Mutations in an antibody Fv directed at a Campylobacterales hydrogenase

The target is a hydrogenase from Campylobacterales, possibly a single domain of it, with the sequence: MSEDIKVLEAKVANLLQFFAKDDYSKNKVAPHIAKVSLEMNHLYQDLGFKSRVEMGKYMSEHFPKLSRMKPKETLWKKYLYDLILETAPACAECRDQDTCFACRV

The starting Fv, numbered sequentially along each chain, is: VH: QVQLVQSGAEVKKPGSSVKVSCKASGGSSSFSDSILSWVRQAPGQGLEWMGGIIPRFGATNYAQKFQGRVTITADESTSTAYMELSSLRSEDTAVYYCARETLSGYIDVWGQGTTVTVSS VL: DIQMTQSPSSVSTSVGDRVTITCRASQDIKKYLAWYQQKPGKAPKLLIYDADNLESGVPSRFSGSGSGTDFTLTISTLQPEDFATYYCQQYYTPPYTFGGGTKVDIK

Modelled complex:
């Protein structure tokens, strides 16, 4: 795993921990999502949710302000990486995130 | 306890830009962990949220009305946020407030305000 | 954008009176609503957050109620220092819009 991947994981974790509503969200949920966000499929799939709606409810439960800030049409993985000014590993080689399999968000 | 101190009044011509500063003081470790926003109030009018920044991440969010004209930045080393509004018009004449948002989103601390007058 | 409609726009009243100000959101904002007081030439001051929680240092004659779309600020026994303009603000989703204000004046 490259040094760049470790930096991305840390930035995503730090962002989520900033918005965590409680210690469980901060110490368990945030690090887990940060690690999984490095994977190559859609974030909801890699987290084990059946739908984006189900993941959205989970995010609202643990990170309520962050969830309210997110535009409805923006997908979660893209949103997290936009906020830290980075590109997710799944999207690093993709020029068109809306139509490219590799840009799984 | 935390105070937000803004730069002084400005008089500007239409088409120019203004940059207002907002320094956090009296609070110890809170600037980088703050969410700072800007709210303006035209003479005799109500309050209008313009946008905000999270200094720790540099992440910004702008009201669509100001998208493309407003730039909000922060300097953690000086505990100072900035709002720059470009292509000024007479209707941009207002008092500009910096504000600290809580994590819930309401404003618990307001700066004293900076009067910006746009006239030819 | 969520529109916030305040009423009345002004009220003329006397010290000791009960004052009620309403705020309506154009969509469900849960309890993500704050009330601010502003006196001429001054910055706004937080009174109520999350619809019904009194900010520290704010007198108990101020109270808030409501959820969803309909919210109320009540001043139970108006004092001379309460003549001001009052604003509601939603912070459910950006942009965090304000109501148009309610000016409370002496009769």
């Amino acid at each position: 795993m490259s040094e760049d991947i470790k930096v991305l994981e840390a930035k995503v974790a730090n962002l989520l921990q900033f918005f965590a509503k409680d210690d469980y969200s901060k110490n368990k949920v945030a690090p887990h999502i940060a690690k999984v966000s490095l994977e190559m499929n859609h974030l909801y799939q890699d987290l084990g949710f059946k739908s984006r709606v189900e993941m959205g409810k989970y995010m609202s439960e643990h990170f309520p302000k962050l969830s309210r800030m997110k535009p409805k049409e923006t997908l979660w993985k893209k949103y997290l990486y936009d906020l830290i000014l980075e590109t997710a590993p799944a999207c690093a080689e993709c020029r068109d995130q809306d139509t490219c399999f590799a840009c799984r968000v | 306890q935390v105070q937000l101190v803004q730069s002084g009044a400005e008089v500007k011509k239409p088409g120019s830009s203004v940059k207002v500063s907002c320094k956090a003081s009296g609070g110890s470790s809170s600037f980088s962990d703050s969410i700072l926003s800007w709210v303006r109030q035209a003479p005799g009018q109500g309050l209008e949220w313009m946008g905000g920044i999270i200094p720790r991440f540099g992440a910004t969010n702008y009201a669509q009305k100001f998208q493309g004209r407003v730039t909000i930045t922060a300097d953690e080393s000086t505990s100072t946020a900035y709002m720059e509004l470009s292509s000024l018009r007479s209707e941009d004449t207002a008092v500009y407030y910096c504000a600290r948002e809580t994590l819930s989103g309401y404003i618990d601390v307001w700066g004293q305000g900076t009067t910006v007058t746009v006239s030819s | 954008d969520i529109q916030m409609t305040q009423s009345p726009s002004s009220v003329s009243t006397s010290v000791g009176d009960r004052v009620t100000i309403t705020c309506r959101a154009s969509q469900d904002i849960k309890k993500y609503l704050a009330w601010y007081q502003q006196k001429p030439g001054k910055a706004p001051k937080l009174l109520i957050y999350d619809a019904d929680n009194l900010e520290s240092g704010v007198p108990s004659r101020f109270s808030g109620s409501g959820s969803g779309t309909d919210f109320t600020l009540t001043i139970s026994t108006l004092q001379p220092e309460d003549f001001a303009t009052y604003y509601c603000q939603q912070y459910y989703t950006p942009p965090y819009t304000f109501g148009g204000g309610t000016k409370v004046d002496i009769k």

All structures and binding outcomes described here are computed rather than measured, each outcome being a judgement of a predicted interface.

The first candidate takes the starting Fv as its template, the best design so far, and carries heavy-chain p.Arg56Trp. Arg56, in CDR-H2, only grazes Asn14 and Phe18 of the target. With this mutation, the binder is predicted to bind less tightly, and the template is kept. The variant cannot be placed on the target with confidence, so its contacts are unknown. A large, rigid indole may be hard to accommodate at this edge of the interface.

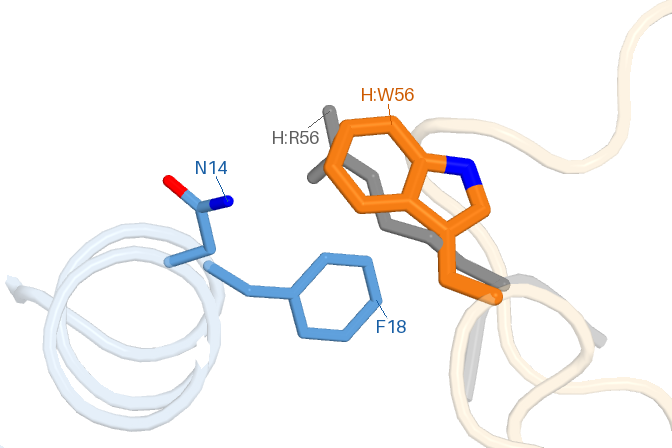
Heavy-chain p.Arg56Trp near target Asn14 and Phe18, with the old side chain in gray, the new one in orange and target residues in blue. Only one of the repeated predictions is pictured each time, with dashes for its possible hydrogen bonds; only those that persist from model to model count as bonds in the text.

The second candidate combines heavy-chain p.Phe57Met + light-chain p.Tyr32Lys. Phe57, in CDR-H2, rests against Asn14, Leu15 and Phe18 on a target helix, while Tyr32, in CDR-L1, lies against target Arg68. The variant is expected to associate far less readily than the template and is set aside. No reliable binding geometry emerges. Methionine lacks the flat face of phenylalanine, and lysine would bring a positive charge close to an arginine, so either change could be responsible.

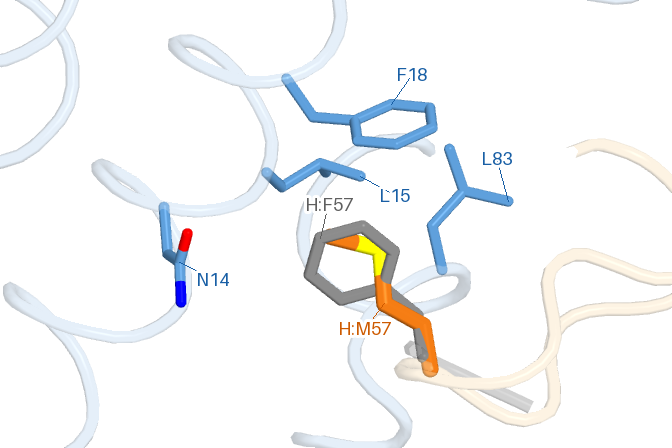
Heavy-chain p.Phe57Met, overlaid on the template's pose, with target Asn14, Leu15, Phe18 and Leu83.

The next mutations are light-chain p.Tyr32Phe + p.Thr93Ile. Tyr32 leans on target Arg68, which Thr93 of CDR-L3 merely brushes. By prediction, this mutant should bind less avidly than the template, which stays in place. Its position on the target is uncertain. Both mutations remove a hydroxyl group near a charged target residue, which may be unfavorable even though the aromatic ring survives, but their effects cannot be separated.

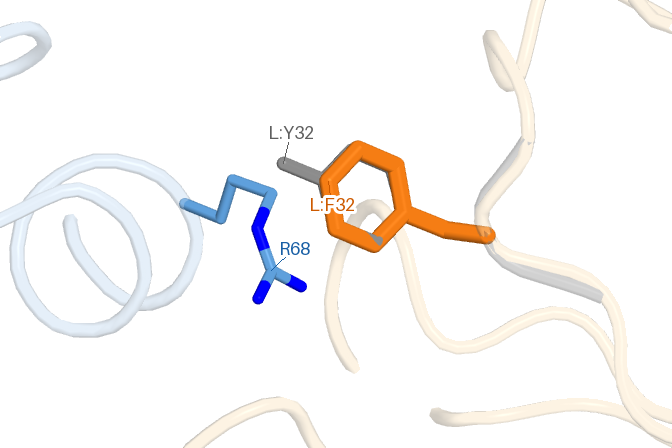
Light-chain p.Tyr32Phe, superposed on the template's pose, beside target Arg68.

Heavy-chain p.Leu103Ile + light-chain p.Tyr91Leu alters the third CDR of each chain. Leu103 sits against target Phe18, and Tyr91 has a backbone hydrogen bond with target Arg68. The resulting Fv is modelled as a far looser binder than the template and is discarded. The prediction does not settle on a dependable complex. Isoleucine branches closer to the backbone than leucine and may fit Phe18 poorly, while losing the tyrosine ring could disturb the shape of CDR-L3.

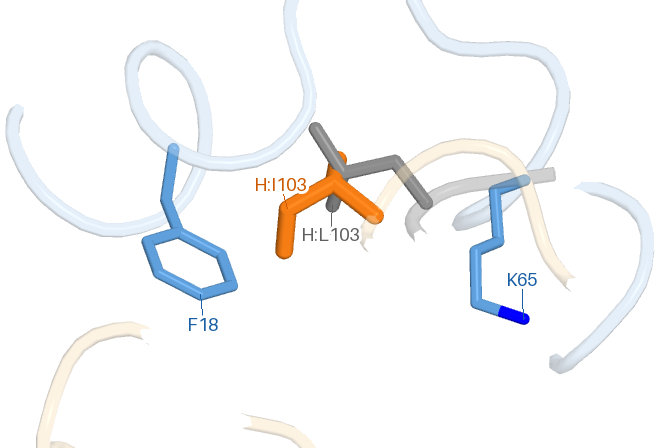
Heavy-chain p.Leu103Ile with target Phe18 and Lys65.

The fifth candidate is heavy-chain p.Phe57Arg + p.Gly105Asn. Phe57 covers target Asn14, Leu15 and Phe18, whereas Gly105, in CDR-H3, has only marginal contact with target Lys65. With these mutations, the binder is predicted to bind far less tightly, and the template is unchanged. The new contacts cannot be assigned reliably. Arginine would set a charge against a largely nonpolar patch, and asparagine could restrict a loop that glycine leaves flexible. Both replacements of Phe57 thus accompany large predicted losses, though neither is tested alone.

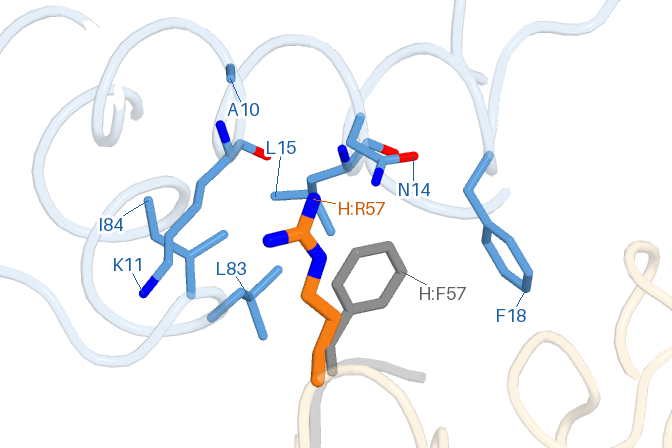
Heavy-chain p.Phe57Arg, laid onto the template's pose, among target residues including Asn14, Leu15, Phe18 and Ile84.

Heavy-chain p.Arg56Ser returns to the arginine that skims target Asn14 and Phe18. This variant is computed to associate about as readily as the template, which is retained. Ser56 makes no persistent contact with the target. The arginine therefore seems to contribute little, and the earlier loss with tryptophan more likely reflects the added ring than the missing charge.

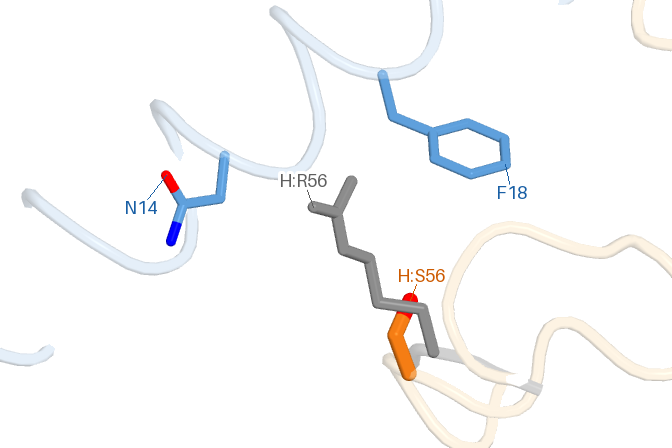
Heavy-chain p.Arg56Ser near target Asn14 and Phe18.

In heavy-chain p.Ala59Trp + p.Leu103His, both original residues make nonpolar contacts, Ala59 of CDR-H2 with target Leu83 and Leu103 with target Phe18. The mutant is expected to bind less avidly than the template and is not carried forward. No trustworthy structure of the complex results. Tryptophan may demand more room than exists beside Leu83, and histidine is a more polar partner for Phe18 than leucine is.

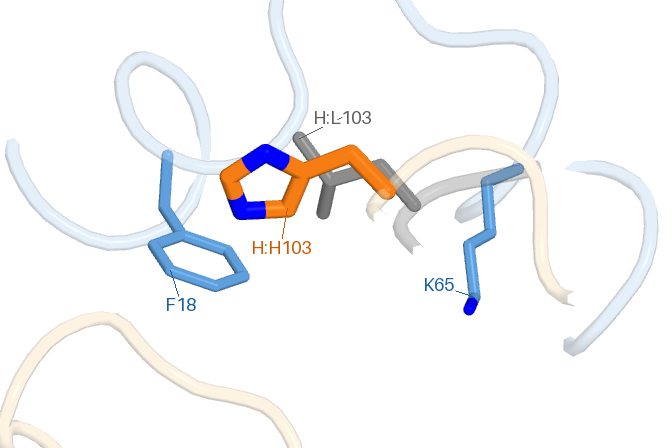
Heavy-chain p.Leu103His with target Phe18 and Lys65.

The eighth candidate, heavy-chain p.Leu103Val + p.Gly105Asp, changes the leucine against target Phe18 and the glycine at the fringe of target Lys65. It is predicted to be a far looser binder than the template, which again stands. Where it would sit on the target is unclear. Valine may be too short to reach Phe18 well. Aspartate might in principle pair with Lys65, but heavy-chain Glu101 already forms a salt bridge there, and a second acid nearby could interfere, as could the loss of glycine.

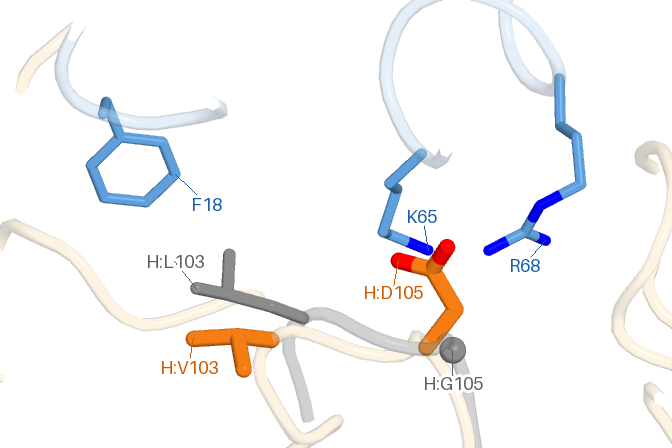
Heavy-chain p.Leu103Val + p.Gly105Asp, overlaid on the template's pose, with target Phe18, Lys65 and Arg68.

Heavy-chain p.Ala59Gly removes the methyl group from the residue that rests on target Leu83. With this mutation, the binder is predicted to bind far more tightly, and it becomes the new template. Gly59 forms a hydrogen bond with Leu83, backbone to backbone. Elsewhere, heavy-chain Ile35 of CDR-H1 gains contact with target Phe19 and loses it with target Lys65. The likely explanation is that, without a side chain, CDR-H2 can approach or turn toward the end of the target helix, where backbone groups are available for pairing.

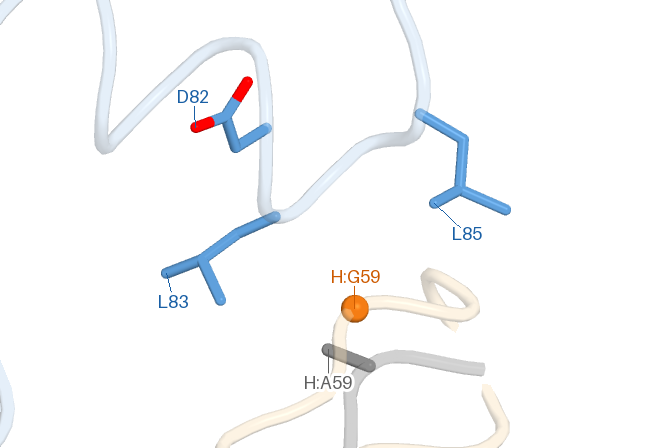
Heavy-chain p.Ala59Gly beside target Asp82, Leu83 and Leu85.

On the Gly59 template, the tenth candidate adds heavy-chain p.Ser32Leu + light-chain p.Lys30Asp. Each residue lies in the first CDR of its chain, and neither contacts the target consistently. The variant is modelled as associating more readily than the template and replaces it. Leu32 just reaches target Phe18, while Asp30 remains out of steady contact, so the contacts do little to explain the gain. A nonpolar group near Phe18 might help, as might a more negative charge facing a site that includes Lys65 and Arg68, but neither mutation can be credited separately.

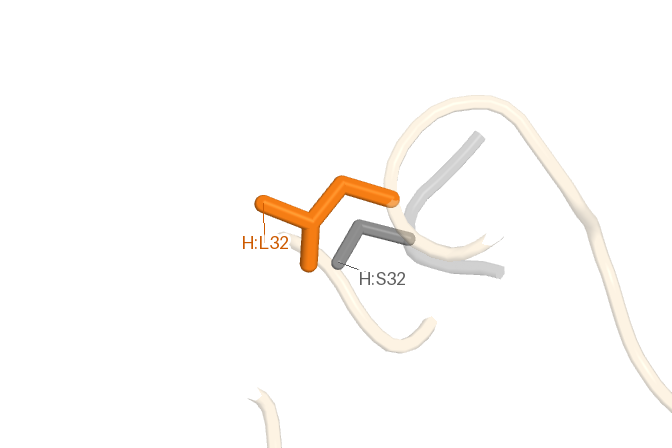
Heavy-chain p.Ser32Leu, with no target residue near enough to be drawn.

Heavy-chain p.Gly59Ala restores the original residue at the position now hydrogen-bonded to the backbone of target Leu83. According to the prediction, the mutant should bind far less avidly than the template, so glycine is kept. Ala59 once more packs against Leu83 in place of the hydrogen bond, and heavy-chain Phe57 loses a contact that it has in the template with target Ile84. The single mutation has now been examined in both directions and in different backgrounds, with consistent results. Even a methyl group appears to hold this loop away from its preferred position.

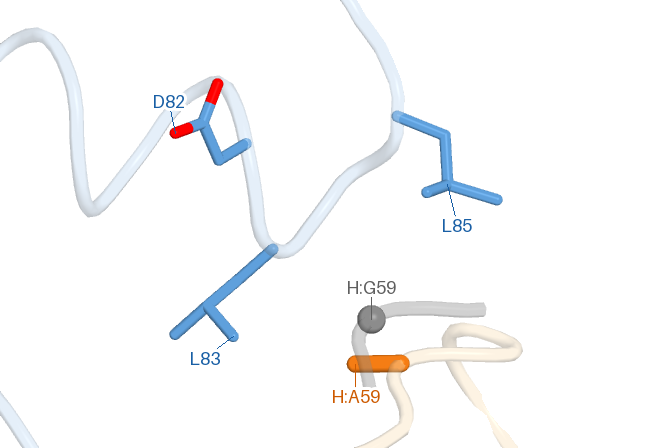
Heavy-chain p.Gly59Ala beside target Asp82, Leu83 and Leu85.

The twelfth candidate pairs heavy-chain p.Leu32Met + light-chain p.Tyr91Asp. In the present template, Leu32 touches target Phe18 only lightly, and the same is true of Tyr91 with target Arg68. The resulting binder is computed to be far looser than the template and is dropped. It has no well-defined placement, and such faint original contacts do not account for so large a loss. Since both replacements of Tyr91 accompany large predicted losses, its ring may support the surrounding loops, although a second mutation is present each time.

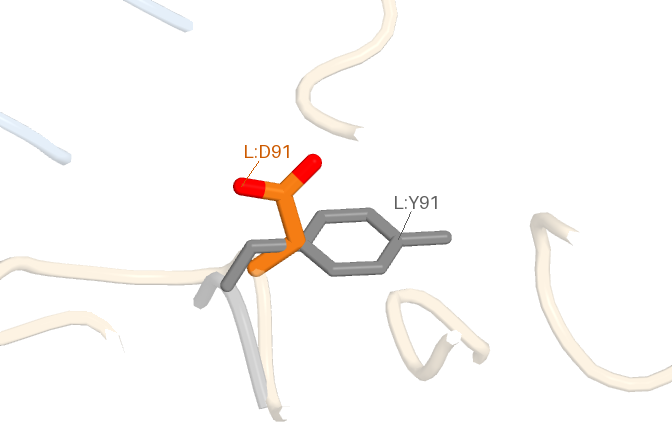
Light-chain p.Tyr91Asp, superposed on the template's pose, with no target residue within drawing range.

Heavy-chain p.Asn61Glu + p.Leu103Met comes next. Asn61, in CDR-H2, grazes target Met69, and Leu103 lies against target Phe18. With these mutations, the binder is predicted to bind more tightly, and both pass into the new template. Met103 contacts target Phe19 as well as Phe18, while Glu61 brushes target Met69 and Tyr79. A long, unbranched, nonpolar side chain plausibly reaches across the two rings in a way that isoleucine, valine and histidine would not. Glu61 may nevertheless supply some or all of the gain.

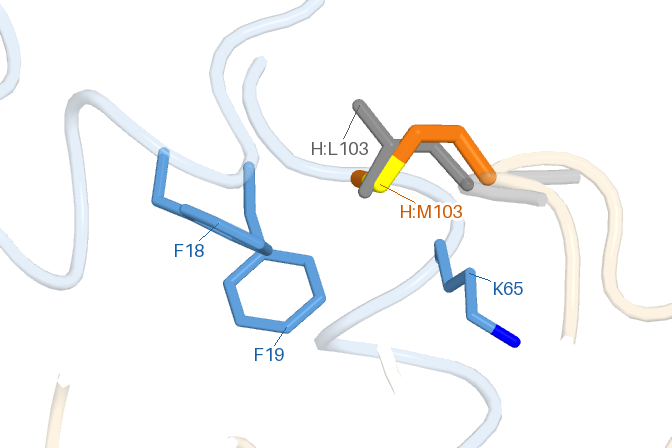
Heavy-chain p.Leu103Met with target Phe18, Phe19 and Lys65.

Light-chain p.Tyr32Met + p.Tyr92Phe replaces the tyrosines of CDR-L1 and CDR-L3 that both press on target Arg68. The variant is expected to associate far less readily than the template and is not adopted. The Fv shifts on the target, leaving Met32 in faint contact with target Ala10 and Asn14, and Phe92 with no stable partner. Heavy-chain Glu101 loses its salt bridge to target Lys65, and heavy-chain Ser104 its backbone hydrogen bond with Arg68. The tyrosines probably help to fix the orientation of the whole Fv, which would explain why light-chain mutations cost heavy-chain contacts.

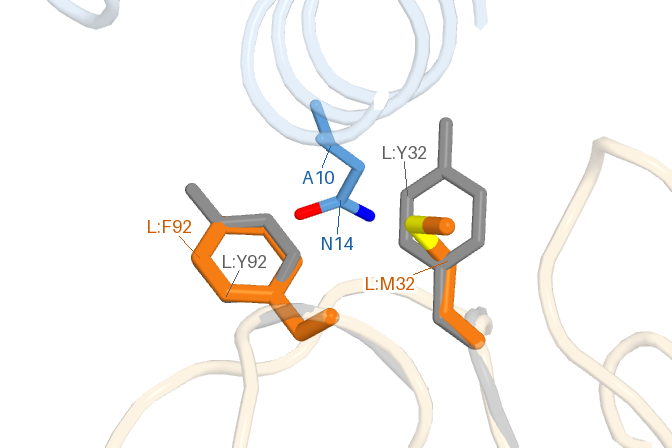
Light-chain p.Tyr32Met + p.Tyr92Phe near target Ala10 and Asn14, with the template laid onto the variant's pose.

The fifteenth candidate is heavy-chain p.Asp33Met + p.Gly59Phe. Asp33, in CDR-H1, lies at the margin of target Phe18, and Gly59 holds the backbone hydrogen bond with target Leu83. The mutant is predicted to bind far less avidly than the template, which is kept. Its contacts cannot be modelled with confidence. A phenyl ring is unlikely to fit where alanine is already disfavored, though Met33 may also contribute.

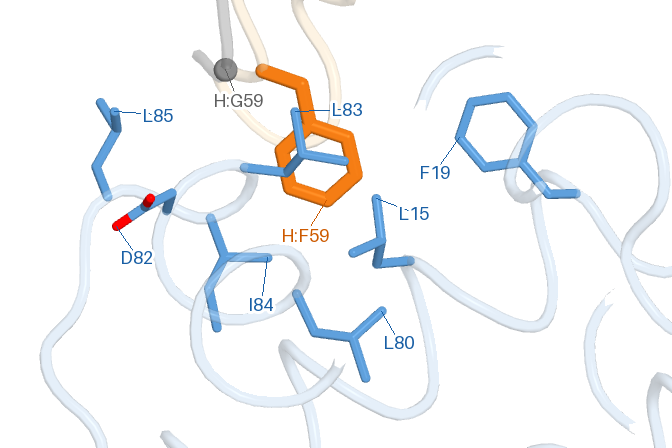
Heavy-chain p.Gly59Phe, overlaid on the template's pose, among target residues including Phe19, Asp82, Leu83 and Ile84.

The best design overall is thus the thirteenth candidate, carrying heavy-chain p.Ser32Leu + p.Ala59Gly + p.Asn61Glu + p.Leu103Met and light-chain p.Lys30Asp. It is predicted to bind far more tightly than the starting Fv, through a confidently modelled interface.

Its sequence is: VH: QVQLVQSGAEVKKPGSSVKVSCKASGGSSSFLDSILSWVRQAPGQGLEWMGGIIPRFGGTEYAQKFQGRVTITADESTSTAYMELSSLRSEDTAVYYCARETMSGYIDVWGQGTTVTVSS VL: DIQMTQSPSSVSTSVGDRVTITCRASQDIDKYLAWYQQKPGKAPKLLIYDADNLESGVPSRFSGSGSGTDFTLTISTLQPEDFATYYCQQYYTPPYTFGGGTKVDIK

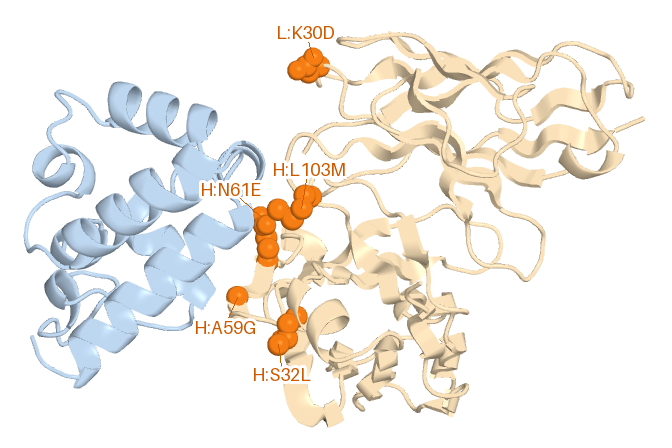
The whole final complex, with the target in pale blue, the binder in pale orange and side chains that differ from the start as orange spheres.

On this target, the predictions favor nonpolar cover for the helical patch around Phe18 and Phe19. Heavy-chain Ile35, Ile54 and Met103 each contact both rings, and heavy-chain Phe57 spans target Asn14, Leu15, Phe18 and Ile84. The clearest preference is for glycine at heavy-chain position 59, which permits backbone pairing with target Leu83. The basic part of the site is served by an acid, heavy-chain Glu101, opposite target Lys65, and by light-chain Tyr32 and Tyr92 together with the backbone hydrogen bond of heavy-chain Ser104 at target Arg68. Light-chain Pro94 adds a nonpolar contact with target Met69.

The predictions disfavor a side chain at heavy-chain position 59 and tryptophan at heavy-chain position 56, where serine is tolerated. Less certainly, because the evidence comes from paired mutations, they argue against β-branched or polar residues at heavy-chain position 103 and against replacing heavy-chain Phe57 and Gly105 or light-chain Tyr32, Tyr91 and Tyr92.